The target is an HTH domain-containing protein from Eubacteriales.

Target sequence: MTGKLSTFERRIEILFFIISSKKVTLSELSKRYSVHKNTVYNDITFLGRYAPIRAKSGVNGGIFLMEDYHNRVFRYLSYDEERVLTEIIDTLDQPEKNIVSNIINKFSMPKTAI

Starting minibinder: MSPSDRRLAAFVDALARSDDTEDPGDRRISAAFIIVALMREARKGRGGYDPDDPGDREAARRAARFAAETLRSHPEVARYLTDEEWDLLGR

Co-folded model of the target and the binder:
């Protein structure tokens, strides 16, 4: 039980474990890293500030990473949102025109015809 | 139903299933952006990062390498990273 991962190391390891697995449980993580479930819960809560990680109880419960990172973490514009902003930009004066242009550039959805 | 509503409905349906997507690359891209946020927090002395701990430095280096490699192989999303975010990953 000695030589254990630091809090930061453990949180990184948990992230990689969740990526490689569709679903894990607090019990599995508690066992894997030799820490109490409350410690794992705190780690998941910390990671959840930056990503859509969910925990469900019950037979089919577990911890999993939601895969809509574009809409949750980085807030990509929908096609309608981008279209409306593009239409509006022609009616704006500087500096608002530049601000809206930057919003479009930062948050446009990736296109398949790249 | 608006296109935004259709996409949200598709996301909710995917979330309700245990096998979210069949493309594991989406989870890797998600993890890469999470790692950018974690590196930003580590620079602020948050998230338990101790810059004097060699284990923490190695874990951060490994995570940053994974994120940089993942994003470089996905230029369609990497173009949205700022220079500051690339610096957080060590490049």
């Amino acid at each position: 039980m000695t030589g254990k991962l630091s809090t930061f190391e453990r949180r990184i390891e948990i992230l990689f474990f969740i990526i490689s697995s569709k679903k894990v449980t607090l019990s599995e993580l508690s066992k894997r890293y030799s820490v109490h479930k409350n410690t794992v819960y705190n780690d998941i809560t910390f990671l959840g500030r930056y990503a859509p990680i969910r925990a469900k109880s019950g037979v089919n419960g577990g911890i999993f990473l939601m895969e809509d990172y574009h809409n949750r973490v980085f807030r990509y514009l929908s096609y309608d949102e981008e279209r409306v902003l593009t239409e509006i930009i022609d009616t704006l004066d500087q500096p608002e025109k530049n601000i809206v242009s930057n919003i479009i550039n930062k948050f446009s959805m990736p296109k398949t015809a790249i | 139903m608006s296109p935004s509503d259709r996409r949200l409905a598709a996301f909710v349906d995917a979330l309700a299933r245990s096998d979210d997507t069949e493309d594991p690359g989406d989870r890797r891209i998600s993890a890469a952006f999470i790692i950018v946020a974690l590196m930003r927090e580590a620079r602020k002395g948050r998230g338990g990062y101790d810059p004097d701990d060699p284990g923490d430095r190695e874990a951060a280096r490994r995570a940053a390498r994974f994120a940089a490699e993942t994003l470089r192989s996905h230029p369609e999303v990497a173009r949205y990273l700022t220079d500051e975010e690339w610096d957080l990953l060590g490049r």

All structures and effects on binding here are computed, not measured.

## Step 1: Positions 33 and 63

Problem: The binder's Phe33 rests on target Phe74, and its Ala63 on target Ile12. What are serine in place of Phe33 and threonine in place of Ala63 likely to do to binding?

Solution: Likely diminish it greatly. No reliable pose emerges, and neither edit can be blamed alone. The starting design remains the parent, the best so far.

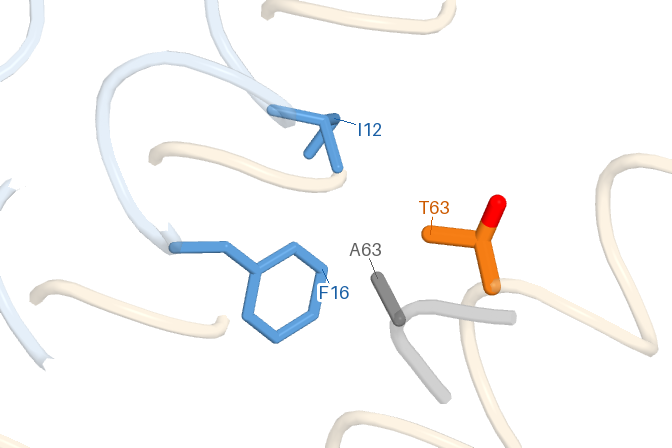
Threonine (orange) in place of Ala63 (gray), overlaid on the parent's pose by target Ile12 and Phe16 (blue). Each close-up shows one of several predicted models, with close polar atoms joined by dashes; only those that persist from model to model count as bonds in the text.

## Step 2: Position 11

Problem: The binder's Phe11 has no steady target contact. Does methionine in its place reduce affinity?

Solution: No, predicted affinity seems steady, and the parent stays. The pose shifts and binder Ile34 reaches target Tyr50, but methionine finds no lasting partner.

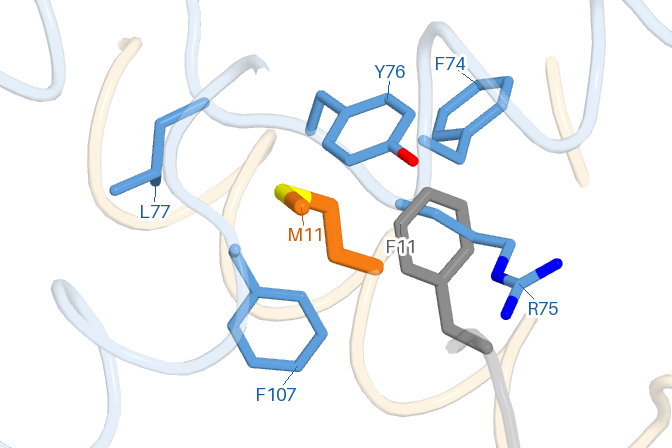
Methionine in place of Phe11, with the parent overlaid on the new pose, near target Phe74, Tyr76 and Phe107.

## Step 3: Positions 34 and 80

Problem: Binder Ile34 touches target Leu15 and Ala51, while binder Tyr80 has no steady contact. Do threonine in place of Ile34 and arginine in place of Tyr80 strengthen the hold?

Solution: Yes, predicted binding strengthens, and both edits are kept. In a shifted pose, Thr34 retains both contacts, lies against target Tyr50 and hydrogen-bonds to its backbone. Arg80 meets target Phe74 and Phe107 and bonds to the backbone of Lys106. Either new hydrogen bond may help.

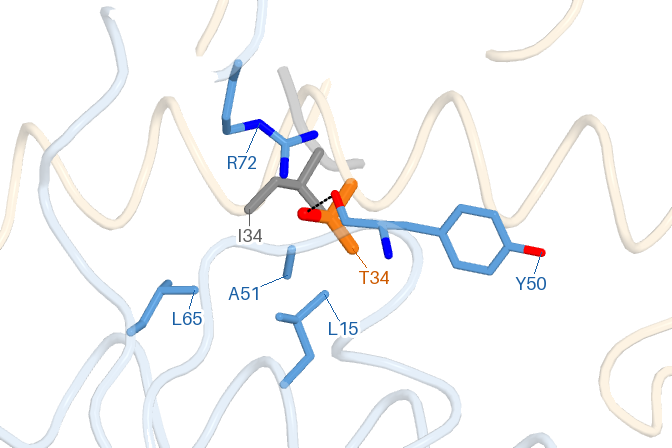
Threonine in place of Ile34, near target Leu15, Tyr50 and Ala51.

## Step 4: Position 60

Problem: Were the binder to carry isoleucine in place of Ala60, which touches target Phe8, how would it fare?

Solution: Likely on par with the parent, which stays. The larger side chain still reaches only Phe8, and the pose shifts, costing binder Glu41 its hydrogen bond to target Tyr50.

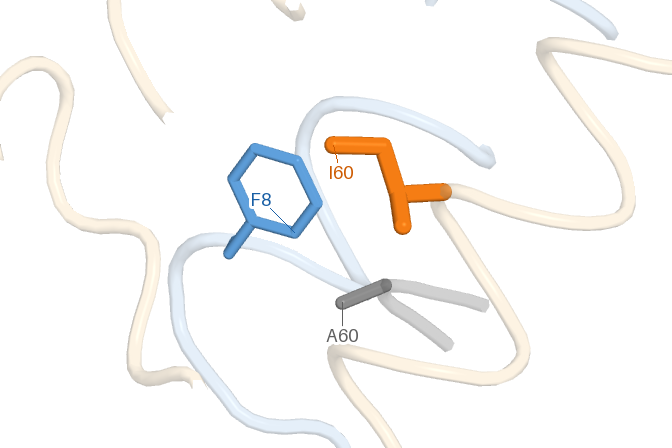
Isoleucine in place of Ala60, beside target Phe8.

## Step 5: Positions 47 and 56

Problem: Gly47, in a binder loop, grazes target Phe8, Arg11 and Phe46. Binder Asp56 hydrogen-bonds to target Ser6 and touches Phe8, near the like-charged Glu9. What are glutamine in place of Gly47 and glutamate in place of Asp56 likely to do to binding?

Solution: Likely diminish it sharply, so both are dropped. Gln47 meets target Phe8 and Phe46, and Glu56 keeps the hydrogen bond but presses against Glu9. The pose shifts, and binder Ala59 leaves Phe8. Charge repulsion or lost loop flexibility could be responsible.

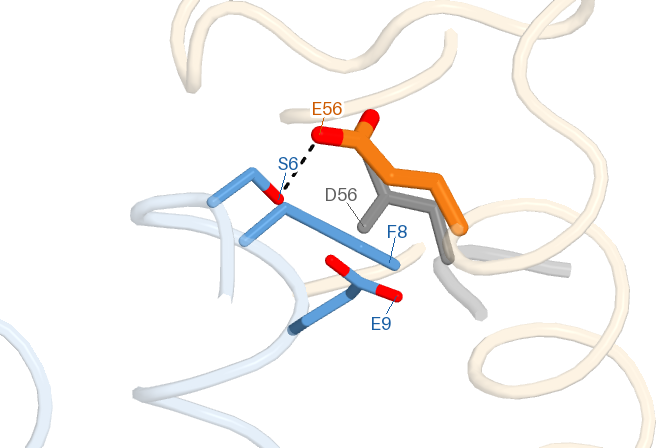
Glutamate in place of Asp56, with the parent overlaid on the new pose, near target Ser6, Phe8 and Glu9.

## Step 6: Position 63

Problem: Binder Ala63 sits against target Ile12. Does glycine in its place reduce affinity?

Solution: No, modelled affinity seems steady, and the parent stays. Gly63 only brushes target Phe16, while binder Glu76 picks up target Pro110. Alanine's small contact may contribute little.

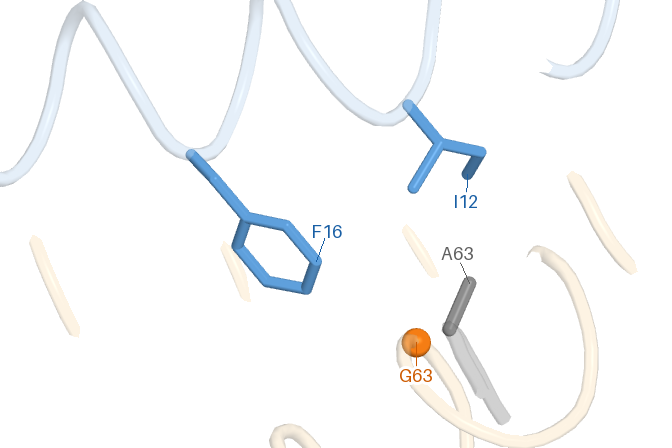
Glycine in place of Ala63, near target Ile12 and Phe16.

## Step 7: Position 6

Problem: Binder Arg6 makes no steady target contact. Does methionine in its place strengthen the hold?

Solution: No, predicted binding stays roughly where it was, and the edit is dropped. The pose shifts, but Met6 also lacks a partner, which probably explains the indifference.

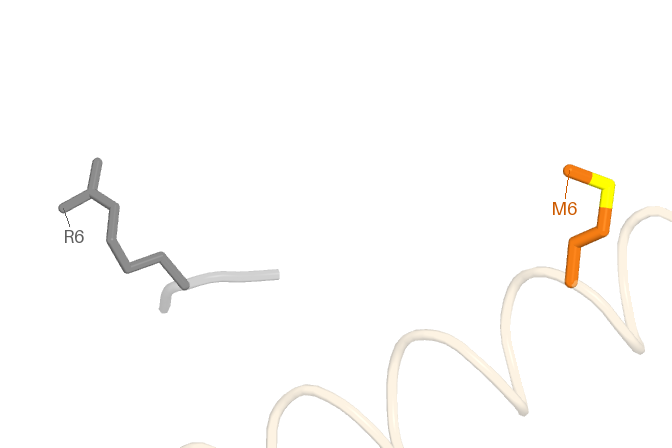
Methionine in place of Arg6, with the parent overlaid on the new pose and no target residue nearby.

## Step 8: Positions 7 and 56

Problem: Binder Arg7 has no steady contact, while Asp56 engages target Ser6 and Phe8. With asparagine in place of Arg7 and tyrosine in place of Asp56, how would the binder fare?

Solution: Likely far worse than the parent, which stays. No dependable pose is found. A bulky ring may not fit where aspartate bonds to Ser6, though the edits are not separated.

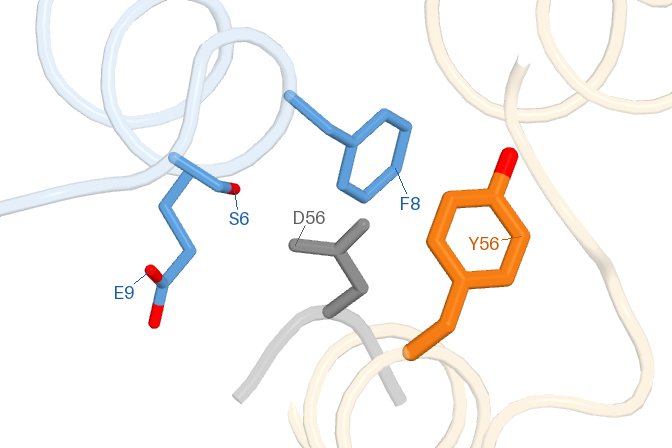
Tyrosine in place of Asp56, overlaid on the parent's pose by target Ser6, Phe8 and Glu9.

## Step 9: Position 63

Problem: Binder Ala63 still touches target Ile12. What is isoleucine in its place likely to do to binding?

Solution: Likely enhance it, giving a new parent. Ile63 spans target Ile12 and Phe16, probably covering hydrophobic surface that alanine and glycine cannot. As the pose shifts, binder Phe11 and Val12 gain target Phe17 and Phe16 respectively. Binder Ala59 loses target Glu9, and binder Arg62 its salt bridge to target Glu13.

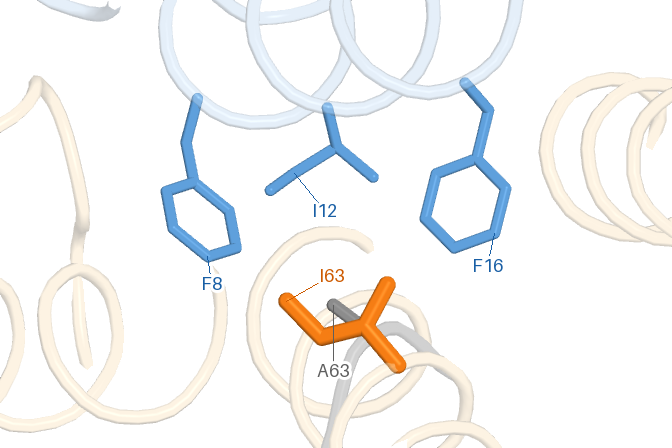
Isoleucine in place of Ala63, near target Phe8, Ile12 and Phe16.

## Step 10: Position 47

Problem: Binder Gly47 skims target Thr7, Phe8, Arg11 and Phe46. Does proline in its place reduce affinity?

Solution: Yes, predicted affinity falls steeply, so glycine stays. The variant has no trustworthy pose. Proline's ring may forbid a backbone shape that this loop needs.

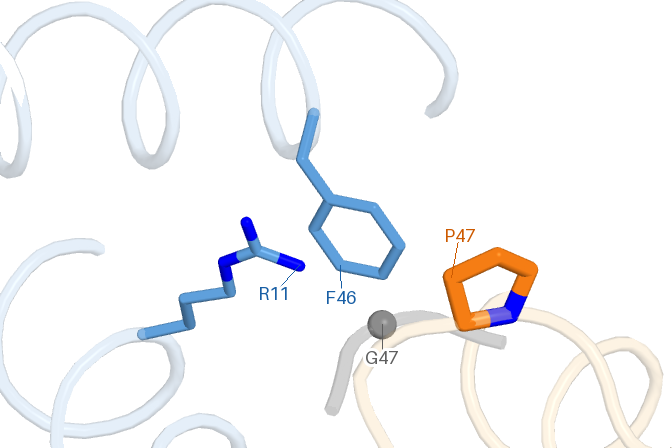
Proline in place of Gly47, near target Arg11 and Phe46.

## Step 11: Position 30

Problem: Ser30, on the binder's second helix, touches target Tyr69. Does valine in its place strengthen the hold?

Solution: Yes, computed binding strengthens, and valine is kept. It retains Tyr69 and adds target Pro52. A nonpolar side chain plausibly suits these two rings better than a hydroxyl does.

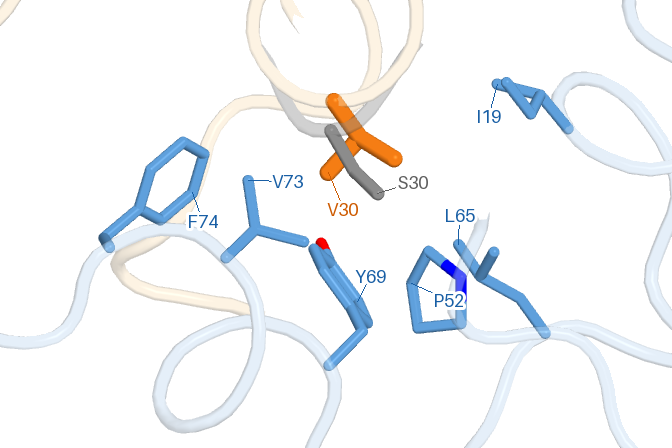
Valine in place of Ser30, near target Pro52, Tyr69 and Val73.

## Step 12: Positions 47, 55, 59 and 77

Problem: Binder Gly47 skims the target around Phe8 and Phe46. Binder Gly55 and Val77 graze target Glu9 and Tyr76 respectively, and binder Ala59 rests on Phe8. How would the binder fare with tyrosine in place of Gly47, histidine in place of Gly55, tryptophan in place of Ala59 and phenylalanine in place of Val77?

Solution: Likely far worse than the parent, so none is kept. The binder docks differently. Tyr47 meets target Ile12, Leu15, Tyr50 and Tyr69, Trp59 meets target Phe8 and Glu9, and Phe77 meets target Pro110 to Thr112, while His55 makes only glancing contacts. The added bulk may prevent the earlier fit.

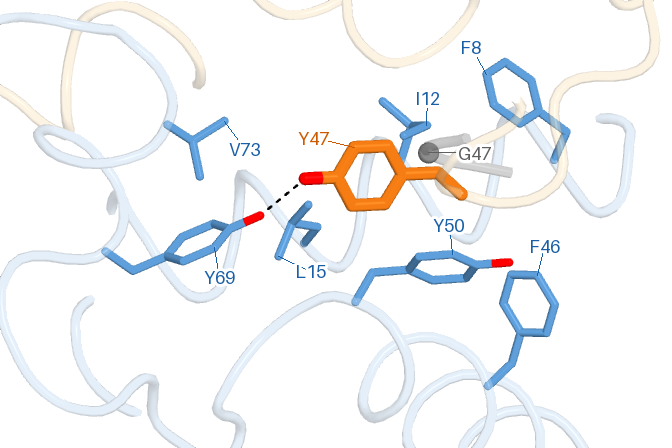
Tyrosine in place of Gly47, with the parent overlaid on the new pose, near target Ile12, Leu15, Tyr50 and Tyr69.

## Step 13: Position 27

Problem: Binder Arg27 lies on target Ile19 and Leu65, hydrogen-bonding to the Ile19 backbone. What is valine in its place likely to do to binding?

Solution: Likely nothing, and arginine stays. Val27 touches target Leu65 and Tyr69, so nonpolar packing may offset the lost bond.

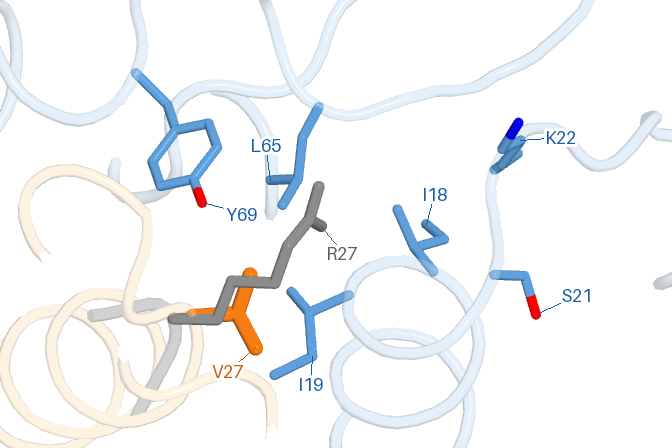
Valine in place of Arg27, near target Ile19, Leu65 and Tyr69.

## Step 14: Position 7

Problem: Binder Arg7 now forms a salt bridge with target Glu13. Does lysine in its place reduce affinity?

Solution: No, predicted affinity seems steady, and the parent stays. Lys7 touches Glu13 without the bridge and sits near the like-charged target Arg32, suggesting that the bridge is dispensable.

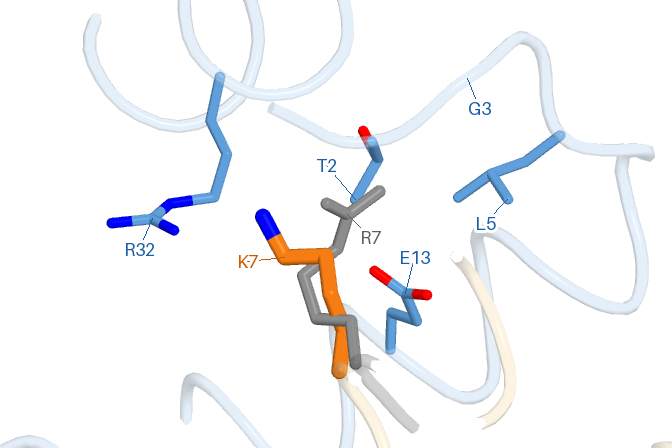
Lysine in place of Arg7, near target Glu13 and Arg32.

## Step 15: Positions 4, 11, 25 and 26

Problem: Binder Ser4 touches target Leu5 and hydrogen-bonds to Glu9. Binder Phe11 rests on target Phe17, while binder Gly25 and Asp26 lack steady contacts. Do alanine in place of Ser4, methionine in place of Phe11, isoleucine in place of Gly25 and serine in place of Asp26 strengthen the hold?

Solution: Yes, modelled binding strengthens, and all are kept. Met11 spreads across target Glu13, Phe16 and Phe17, and Ser26 reaches target Tyr69. Ala4 only grazes the target, Ile25 has no steady partner, and binder Phe33 leaves target Phe74. Methionine, neutral in step 2, may help now that the first helix meets the target, but no edit can take the credit alone.

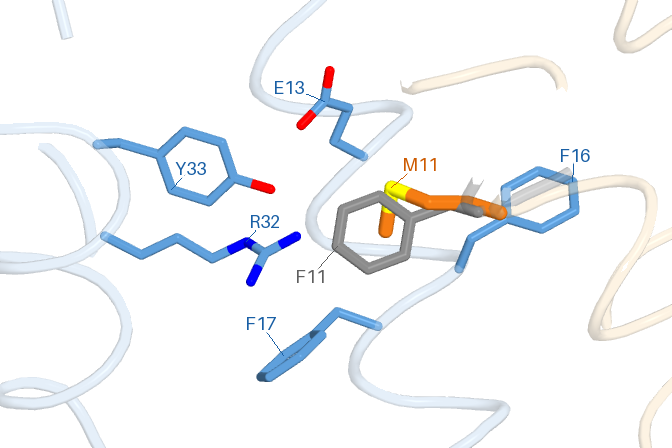
Methionine in place of Phe11, near target Glu13, Phe16 and Phe17.

## Step 16: Positions 7, 41, 49 and 66

Problem: On the binder, Arg7 pairs with target Glu13, Glu41 hydrogen-bonds to target Tyr50, Tyr49 touches target Phe8, and Phe66 touches target Phe16. How would it fare with phenylalanine in place of Arg7, glutamine in place of Glu41, isoleucine in place of Tyr49 and aspartate in place of Phe66?

Solution: Likely far worse than the parent, which stays. No credible pose is available to explain why, though placing a charge against Phe16 is one plausible cost.

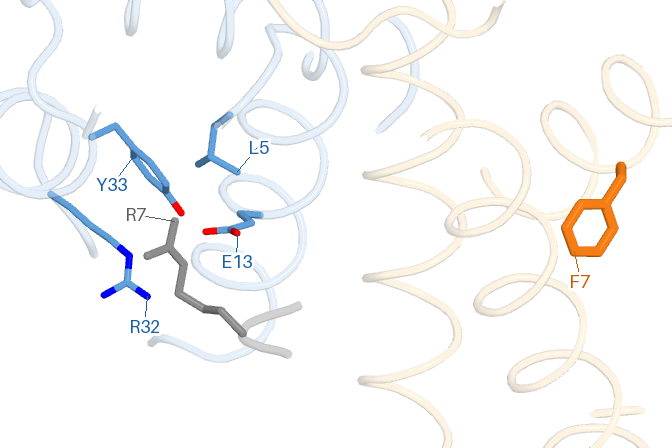
Phenylalanine in place of Arg7, overlaid on the parent's pose by target Glu13, Arg32 and Tyr33.

## What the target wants

The best design comes from step 15 and also carries the edits of steps 3, 9 and 11. It is predicted to bind far better than the start.

Final sequence: MSPADRRLAAMVDALARSDDTEDPISRRIVAAFTIVALMREARKGRGGYDPDDPGDREAARRIARFAAETLRSHPEVARRLTDEEWDLLGR

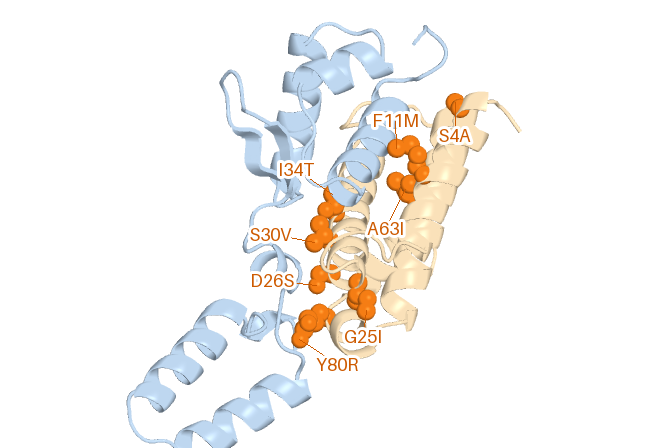
The final complex, with the target pale blue, the binder pale orange and side chains that differ from the start as orange spheres.

The predictions favor branched, nonpolar side chains at two binder positions, each supported by a single edit: Ile63 against target Ile12 and Phe16, and Val30 against target Pro52 and Tyr69. Binder Met11, Val12, Leu15, Ile35 and Phe66 add hydrophobic cover around target Phe16. Binder Leu38 lies on target Phe46 and Leu47, while binder Tyr49, Ala59 and Ala60 surround target Phe8.

Polar binder residues supply the modelled hydrogen bonds: Glu41 to target Tyr50, Asp56 to target Ser6, and Arg80, favored together with Thr34, now to the backbone of target Tyr76. The bonds made by binder Arg7 and Arg27 appear replaceable.

The predictions also favor keeping the binder's flexible Gly47 and short Asp56. Every variant that changes either fares far worse, although only proline at 47 is tested alone. They argue against stiffening that loop and, less certainly, against adding several bulky residues near target Phe8 or trading aromatic contact residues for small polar ones.